# Designing an antibody Fv against ribosomal protein uL18

The target is large ribosomal subunit protein uL18 from a Marinimicrobia bacterium.

Target sequence: MSVITKRNQWKNKQSRIAYKINKKLKCPKIIVFRSNKNISVQLIDNVTNSTICSSSSLDKSIAKEIAKSKNKIDKSNIVANDLSKKLKTKKIDQVVFDRSGYRFHGRVKAIADTLRDNGIKI

Starting Fv, numbered sequentially along each chain: VH: EVQLVESGGGLVQPGGSLRLSCAASGFTVSSYEMHWVRQAPGKGLEWVGALFKILPPGYNSNLKSRFTISRDTSKNTVYLQMNSLRAEDTAVYYCARAGKSPGSRRFDYWGQGTLVTVSS VL: DIQMTQSPSSLSASVGDRVTITCRASESIYSDLSWYQQKPGKAPKLLIYNANNLESGVPSRFSGSGSGTDFTLTISSLQPEDFATYYCKQFYNYPLTFGQGTKVEIK

Co-folded model of the target and the binder:
Amino acid sequence: MSVITKRNQWKNKQSRIAYKINKKLKCPKIIVFRSNKNISVQLIDNVTNSTICSSSSLDKSIAKEIAKSKNKIDKSNIVANDLSKKLKTKKIDQVVFDRSGYRFHGRVKAIADTLRDNGIKI
Amino acid sequence: EVQLVESGGGLVQPGGSLRLSCAASGFTVSSYEMHWVRQAPGKGLEWVGALFKILPPGYNSNLKSRFTISRDTSKNTVYLQMNSLRAEDTAVYYCARAGKSPGSRRFDYWGQGTLVTVSS
Amino acid sequence: DIQMTQSPSSLSASVGDRVTITCRASESIYSDLSWYQQKPGKAPKLLIYNANNLESGVPSRFSGSGSGTDFTLTISSLQPEDFATYYCKQFYNYPLTFGQGTKVEIK
Repeated sequence: MSVITKRNQWKNKQSRIAYKINKKLKCPKIIVFRSNKNISVQLIDNVTNSTICSSSSLDKSIAKEIAKSKNKIDKSNIVANDLSKKLKTKKIDQVVFDRSGYRFHGRVKAIADTLRDNGIKI
Repeated sequence: EVQLVESGGGLVQPGGSLRLSCAASGFTVSSYEMHWVRQAPGKGLEWVGALFKILPPGYNSNLKSRFTISRDTSKNTVYLQMNSLRAEDTAVYYCARAGKSPGSRRFDYWGQGTLVTVSS
Repeated sequence: DIQMTQSPSSLSASVGDRVTITCRASESIYSDLSWYQQKPGKAPKLLIYNANNLESGVPSRFSGSGSGTDFTLTISSLQPEDFATYYCKQFYNYPLTFGQGTKVEIK
């Protein structure tokens, strides 16, 4: 086996390792937007940076549920439930949170808890 | 009062099939996550899978091709269909209810368990 | 998968003793941990959820603490009915995983 052939075998092994790491990093990313009155979540394709789907407390499709909400945590749960239905339709069962801008409590934790309760891996 | 009662356990040969039932009373099964947990004799607890409210059922990865979780709302009952059974599947199988409120992450009610023995 | 490691695997204690059991997660689970008690031939019984919340009907001698990766169950004054096996469980991510258990035996 030549030196060039051994180098090619090493490169193929490194490519397989990088593929496995990139596969995990390619999970869609949840981005949470919070304001005093509202909450929105987007699911972003980590490869293309395009929006896969989203849900917001301002969406007309969930306005009745939002109107009955008791507090900001309850609104977060409603938005997360709506997102879970969209994830089911798109056959997405695993997402990741961008943790660089969040403390994992309050409304962000409520969203994560509701997604996990609905069967989504995080 | 909330109650969960498992049934359908028994002796089965390797490669066989068994369907376990978890009959619920005091609540509606479709309103809660329902989980299956097993315990081999003398061993610890192992999560088998869950029936979620929105997404399809989830399974421990070692079991998903052989086990199926379903429900019959009219009977308020959850099922665990087990196929291609192996000796290592010998265990007491419990059903458990997860708390309804988000952030209330616990198994608040368990059935008494049903024993499955897989032996030649 | 998140590995849950309990320590010790077993212990012997007398009625009245303070008992401490620890549980370590292989990655942060924040506070998404519950503790269960199991007696021989019985189903597990919930004691503590969200790391430190006492379940209704559980005696106040039981308490939980910790967050992140390190968690503790404490029995402040052990009673005869507390001789059992104790399990921690994370509910942070799937698959859900239990610690291997800690058997508390009479000395």

All structures and binding outcomes here are computed predictions, and none is an experimental measurement.

## Aromatic residues in CDR-L3 and CDR-H2

Can light-chain p.Tyr92Trp out-bind the starting design, our first parent? No, it is predicted to tie. Like tyrosine, tryptophan lies against the target's Arg116 and hydrogen-bonds to it through the backbone. The larger ring also reaches target Phe104, to no apparent benefit.

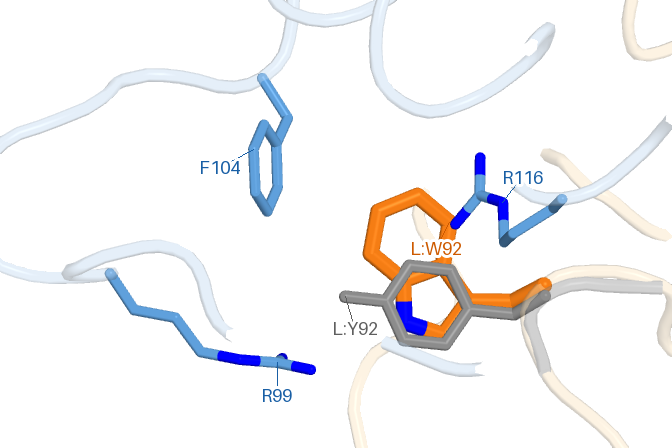
Light-chain p.Tyr92Trp is shown near Arg99, Phe104 and Arg116, with the old side chain gray, the new one orange and target residues blue. The close-ups each come from a single predicted structure, whose polar contacts are dashed; the text follows the consensus of the predictions, so the two can differ.

What impact does heavy-chain p.Phe52His have? Predicted binding strength is unaffected. Either ring rests on the target's Asn118 and Gly119, suggesting that a more polar ring serves equally well. Nearby, heavy-chain Ser101 gains a hydrogen bond to target Asp117, while heavy-chain Glu33 loses its packing there.

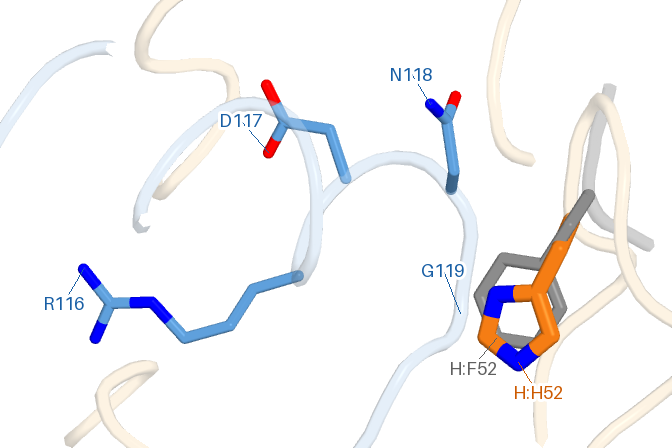
Heavy-chain p.Phe52His is shown with target Arg116, Asp117, Asn118 and Gly119.

## CDR-H3 and CDR-H1 around the target's Asp117

What would you expect heavy-chain p.Pro102Asn to do to binding? Probably weaken it, according to the prediction. Proline only grazes the target's Asn77 and Asp117, yet the variant cannot be placed reliably on the target. Proline's ring may matter by restraining CDR-H3.

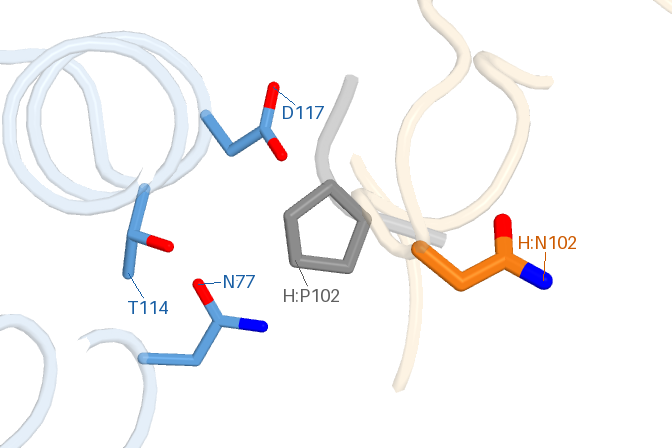
Heavy-chain p.Pro102Asn is shown with target Asn77, Thr114 and Asp117.

Which binds more strongly, heavy-chain p.Arg105Asp or the parent? The parent, by a wide predicted margin. Arginine forms a salt bridge with the target's Asp117, despite lying near the positive target Arg116. The variant has no dependable binding geometry, plausibly because aspartate turns that attraction into repulsion.

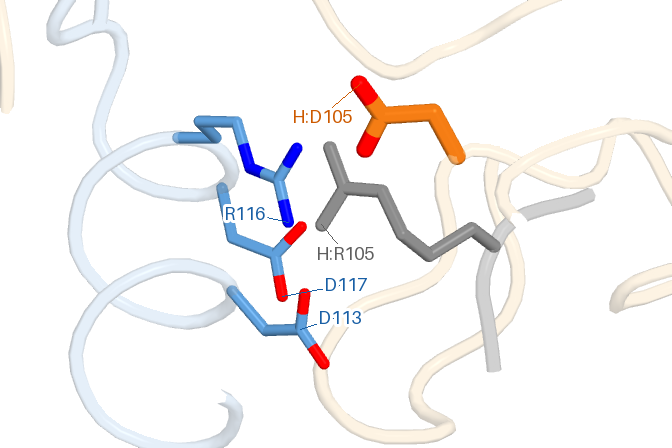
Heavy-chain p.Arg105Asp, laid onto the parent's pose, is shown with target Asp113, Arg116 and Asp117.

Is heavy-chain p.Glu33Asn a gain or a loss? Seemingly a gain in predicted binding. In CDR-H1, glutamate presses against the target's Asp117, acid beside acid. Neutral asparagine hydrogen-bonds to that residue's backbone instead, and relief of the repulsion probably helps. Target Arg116 loses a salt bridge to light-chain Asp32 but gains packing from heavy-chain Arg105 and a hydrogen bond from light-chain Tyr92. This variant becomes the parent.

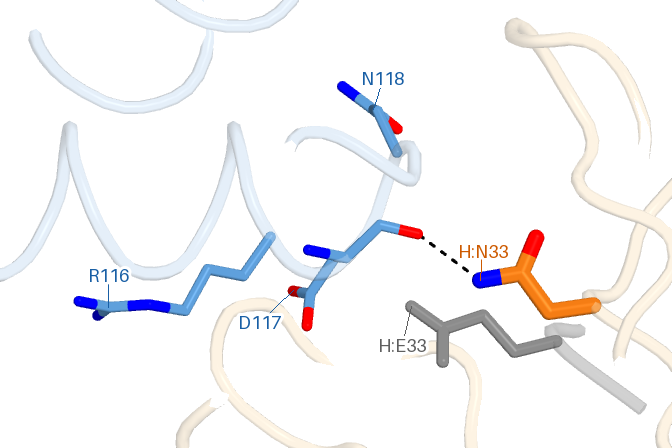
Heavy-chain p.Glu33Asn is shown with target Arg116, Asp117 and Asn118.

## CDR-H2 at the target's Lys88 helix, and CDR-L3

In which direction does heavy-chain p.Ile54Val push binding? Nowhere; the prediction stays put. Valine keeps isoleucine's packing against the target's Ser84, Lys85, Lys88 and Asn118, along with the backbone hydrogen bond to Lys88. Both side chains branch at the beta carbon, and the smaller one seems sufficient.

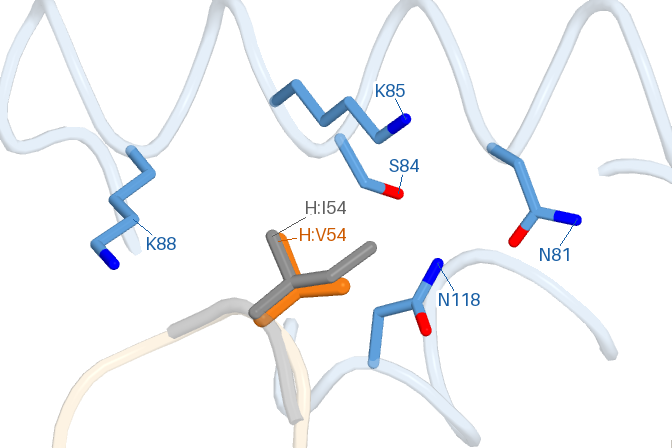
Heavy-chain p.Ile54Val is shown with target Asn81, Ser84, Lys85, Lys88 and Asn118.

Can heavy-chain p.Ile54Leu/light-chain p.Asn93Gly out-bind the parent? No, it is predicted to fall far short. Leucine keeps the backbone bond to target Lys88 but no longer packs against it, and glycine gives up asparagine's hydrogen bond to the backbone of target Ile122. Heavy-chain Leu55 picks up target Lys88 but loses its contact with Asp93 and its backbone bond to Asn118. Heavy-chain Gly103 also loses its backbone bond to target Asp117. This round alone cannot divide the blame between the mutations.

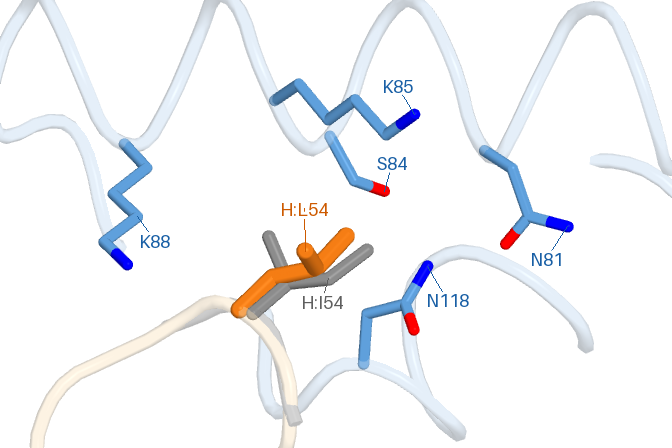
Heavy-chain p.Ile54Leu is shown with target Asn81, Ser84, Lys85, Lys88 and Asn118.

## Along CDR-H3 and CDR-L3

How does heavy-chain p.Arg106Tyr affect binding? Predicted binding strength increases. Neither residue holds a steady contact with the target, so direct contacts do not explain the result. Elsewhere, heavy-chain Leu55 gains packing against target Lys88, while light-chain Tyr92 loses a hydrogen bond to target Arg116 and light-chain Tyr94 leaves target Gly119. The effect may come through loop shape, and the variant becomes the parent.

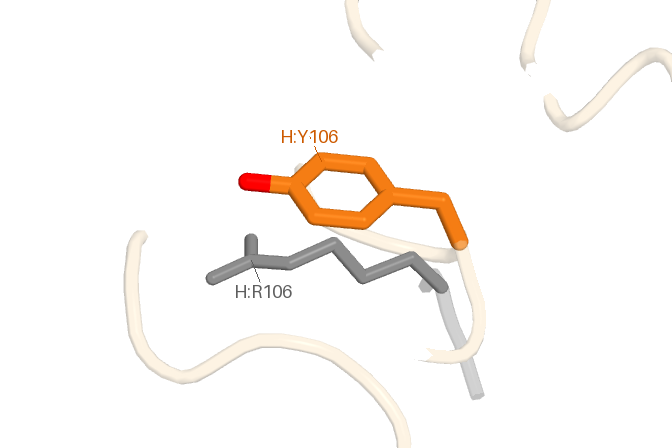
Heavy-chain p.Arg106Tyr is shown with no target residue near enough to draw.

What, if anything, should heavy-chain p.Pro102Asp/light-chain p.Tyr92Asn do to binding? Probably weaken it, the prediction says. Proline's packing against target Asn77 gives way to an aspartate skimming the like-charged target Asp117. Asparagine keeps the backbone bond to target Arg116 but loses the ring's contacts with Arg116 and Phe104. Either mutation could be costly, though the result agrees with the earlier loss on replacing this proline.

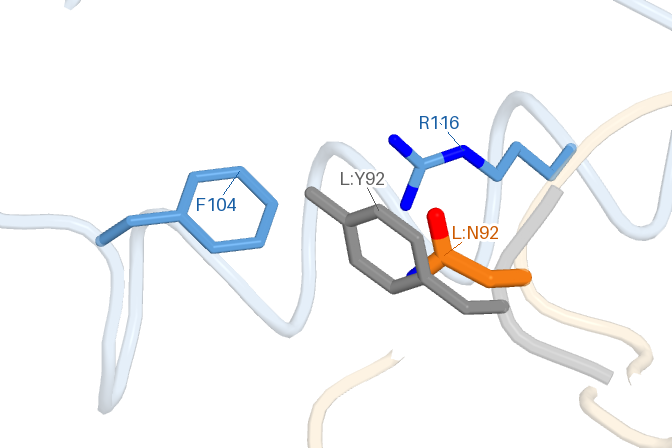
Light-chain p.Tyr92Asn is shown with target Phe104 and Arg116.

How does light-chain p.Tyr94Val rank against the parent? They look equivalent in predicted binding. Tyrosine lies against the target's Arg116 and hydrogen-bonds to its backbone, whereas valine rests on target Lys121. Light-chain Tyr92 regains a hydrogen bond to target Arg116, which may compensate.

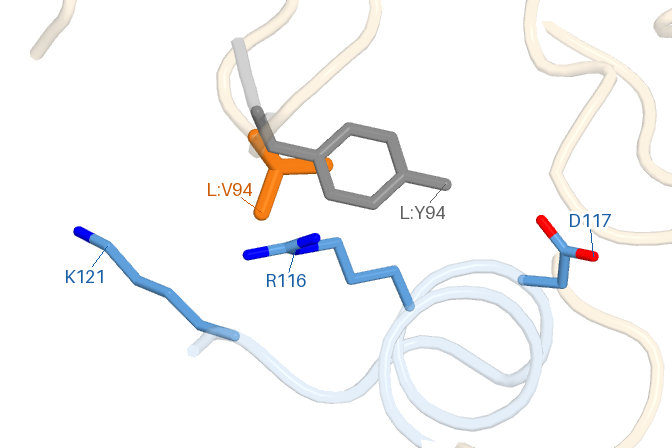
Light-chain p.Tyr94Val is shown with target Arg116, Asp117 and Lys121.

Does heavy-chain p.Gly103His count as a gain or a loss? Seemingly neither; the prediction is a wash. Histidine preserves glycine's backbone bond to the target's Asp117 and adds packing and a hydrogen bond with target Asp113. There appears to be room for a side chain, but the extra contacts bring no clear advantage.

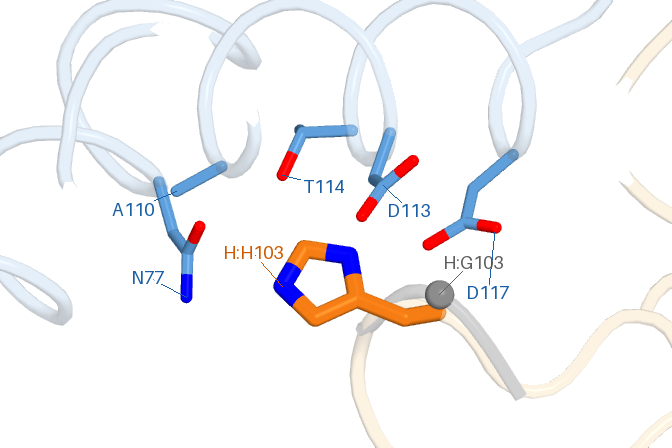
Heavy-chain p.Gly103His is shown with target Asn77, Ala110, Asp113, Thr114 and Asp117.

## CDR-H2 and the CDR3 loops

Which way does heavy-chain p.Ile54Gln move binding? Downward, in the prediction. Isoleucine's packing against the target's Ser84, Lys85, Lys88 and Asn118 and its backbone bond dwindle to a faint contact with Lys88. Neighboring heavy-chain Leu55 loses target Asp93, Gly119 and its backbone bond to Asn118. A flexible polar side chain seems unable to seat CDR-H2 as isoleucine or valine does.

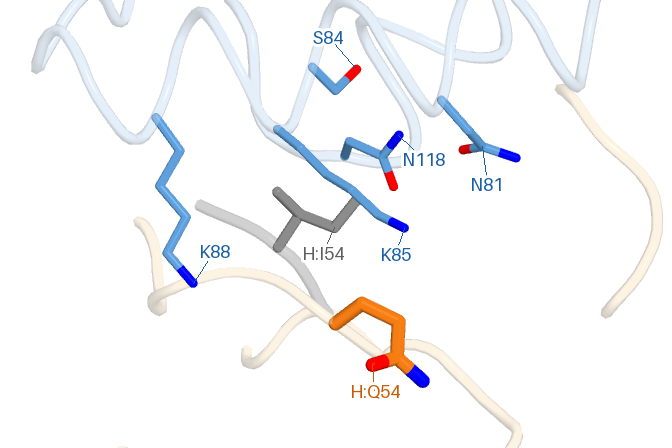
Heavy-chain p.Ile54Gln is shown with target Asn81, Ser84, Lys85, Lys88 and Asn118.

Can heavy-chain p.Gly99Pro/light-chain p.Leu96Tyr out-bind the parent? Yes, it is predicted to. Neither original residue touches the target steadily, nor does the proline, and the tyrosine only brushes target Arg116. Light-chain Tyr94 shifts from target Arg116 to Gly119, light-chain Tyr92 gains a hydrogen bond to target Arg116, and heavy-chain Leu55 reaches target Ser84. Proline may stiffen CDR-H3 and tyrosine may reposition CDR-L3, but neither is tested alone. Both pass into the new parent.

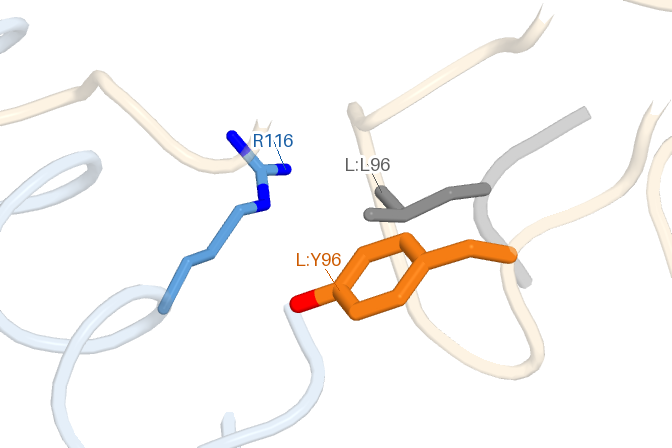
Light-chain p.Leu96Tyr is shown with target Arg116.

What is the impact of heavy-chain p.Ser101Arg? Predicted binding strength is unaffected. Serine and arginine alike make only marginal contact with the target's Asp117. No salt bridge forms, which may be why the added charge earns nothing.

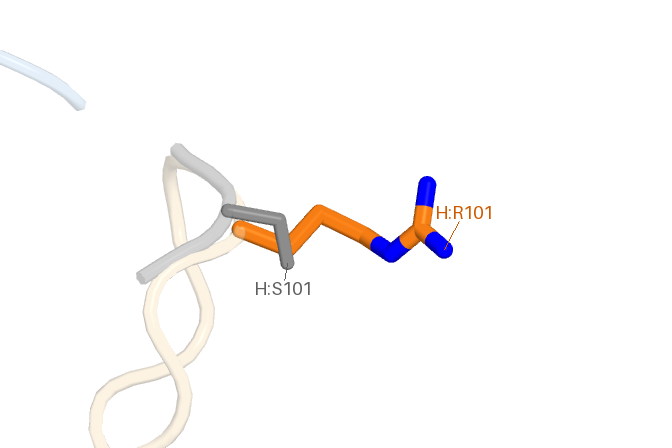
Heavy-chain p.Ser101Arg is shown with no target residue close enough to include.

What would you expect from light-chain p.Asn93Gly on its own? Probably nothing, as the predicted binding is about the same. Asparagine lies against target Arg116 and hydrogen-bonds to both it and the backbone of target Ile122, while glycine merely grazes Arg116. Possibly in compensation, light-chain Asp32 gains a salt bridge to target Lys109 and light-chain Tyr92 meets target Phe104. This points to heavy-chain p.Ile54Leu as the likelier cause of the earlier large loss, although the parent has changed and the mutations may interact.

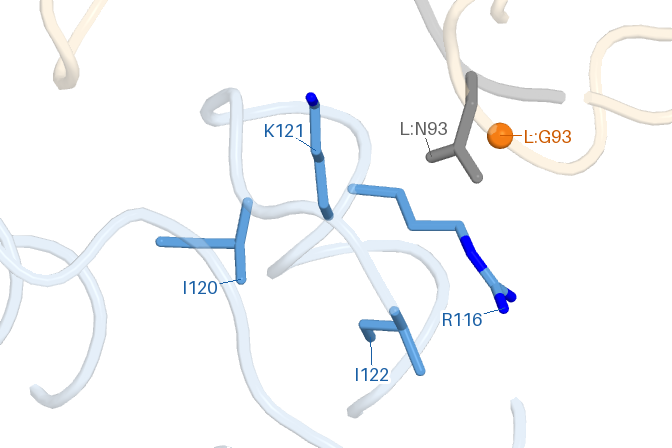
Light-chain p.Asn93Gly is shown with target Arg116, Ile120, Lys121 and Ile122.

## What the target wants from a binder

The best design carries heavy-chain p.Glu33Asn/p.Gly99Pro/p.Arg106Tyr and light-chain p.Leu96Tyr. It is predicted to bind far better than the starting Fv, with a confidently modelled interface.

Its sequence is: VH: EVQLVESGGGLVQPGGSLRLSCAASGFTVSSYNMHWVRQAPGKGLEWVGALFKILPPGYNSNLKSRFTISRDTSKNTVYLQMNSLRAEDTAVYYCARAPKSPGSRYFDYWGQGTLVTVSS VL: DIQMTQSPSSLSASVGDRVTITCRASESIYSDLSWYQQKPGKAPKLLIYNANNLESGVPSRFSGSGSGTDFTLTISSLQPEDFATYYCKQFYNYPYTFGQGTKVEIK

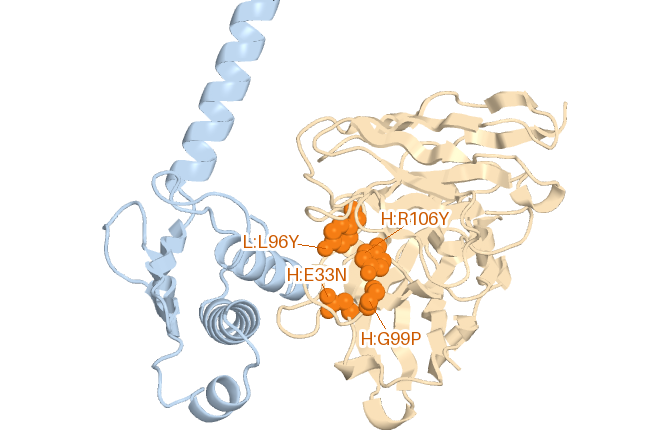
The final complex is shown with the target pale blue, the binder pale orange and the side chains that differ from the start as orange spheres.

Around the target's helical Asp113 and Asp117, the predictions favor arginine at heavy-chain 105, which forms salt bridges with both in the final design. They also favor neutral asparagine at heavy-chain 33 and proline at heavy-chain 102.

Against the target's Ser84, Lys85, Lys88 and Asn118, they favor isoleucine or valine at heavy-chain 54. Heavy-chain Leu55, never mutated, extends that packing to target Asp93, Gly119 and Ile120, and either phenylalanine or histidine suits heavy-chain 52.

Near the target's Arg116 and Phe104, either tyrosine or tryptophan serves at light-chain 92, while light-chain 93 and 94 each tolerate a smaller residue. At positions with little or no target contact, the predictions favor heavy-chain Tyr106 and the pairing of heavy-chain Pro99 with light-chain Tyr96.

The predictions argue against acidic side chains facing the target's Asp117, against replacing heavy-chain Pro102, and against glutamine or, less certainly, leucine at heavy-chain 54.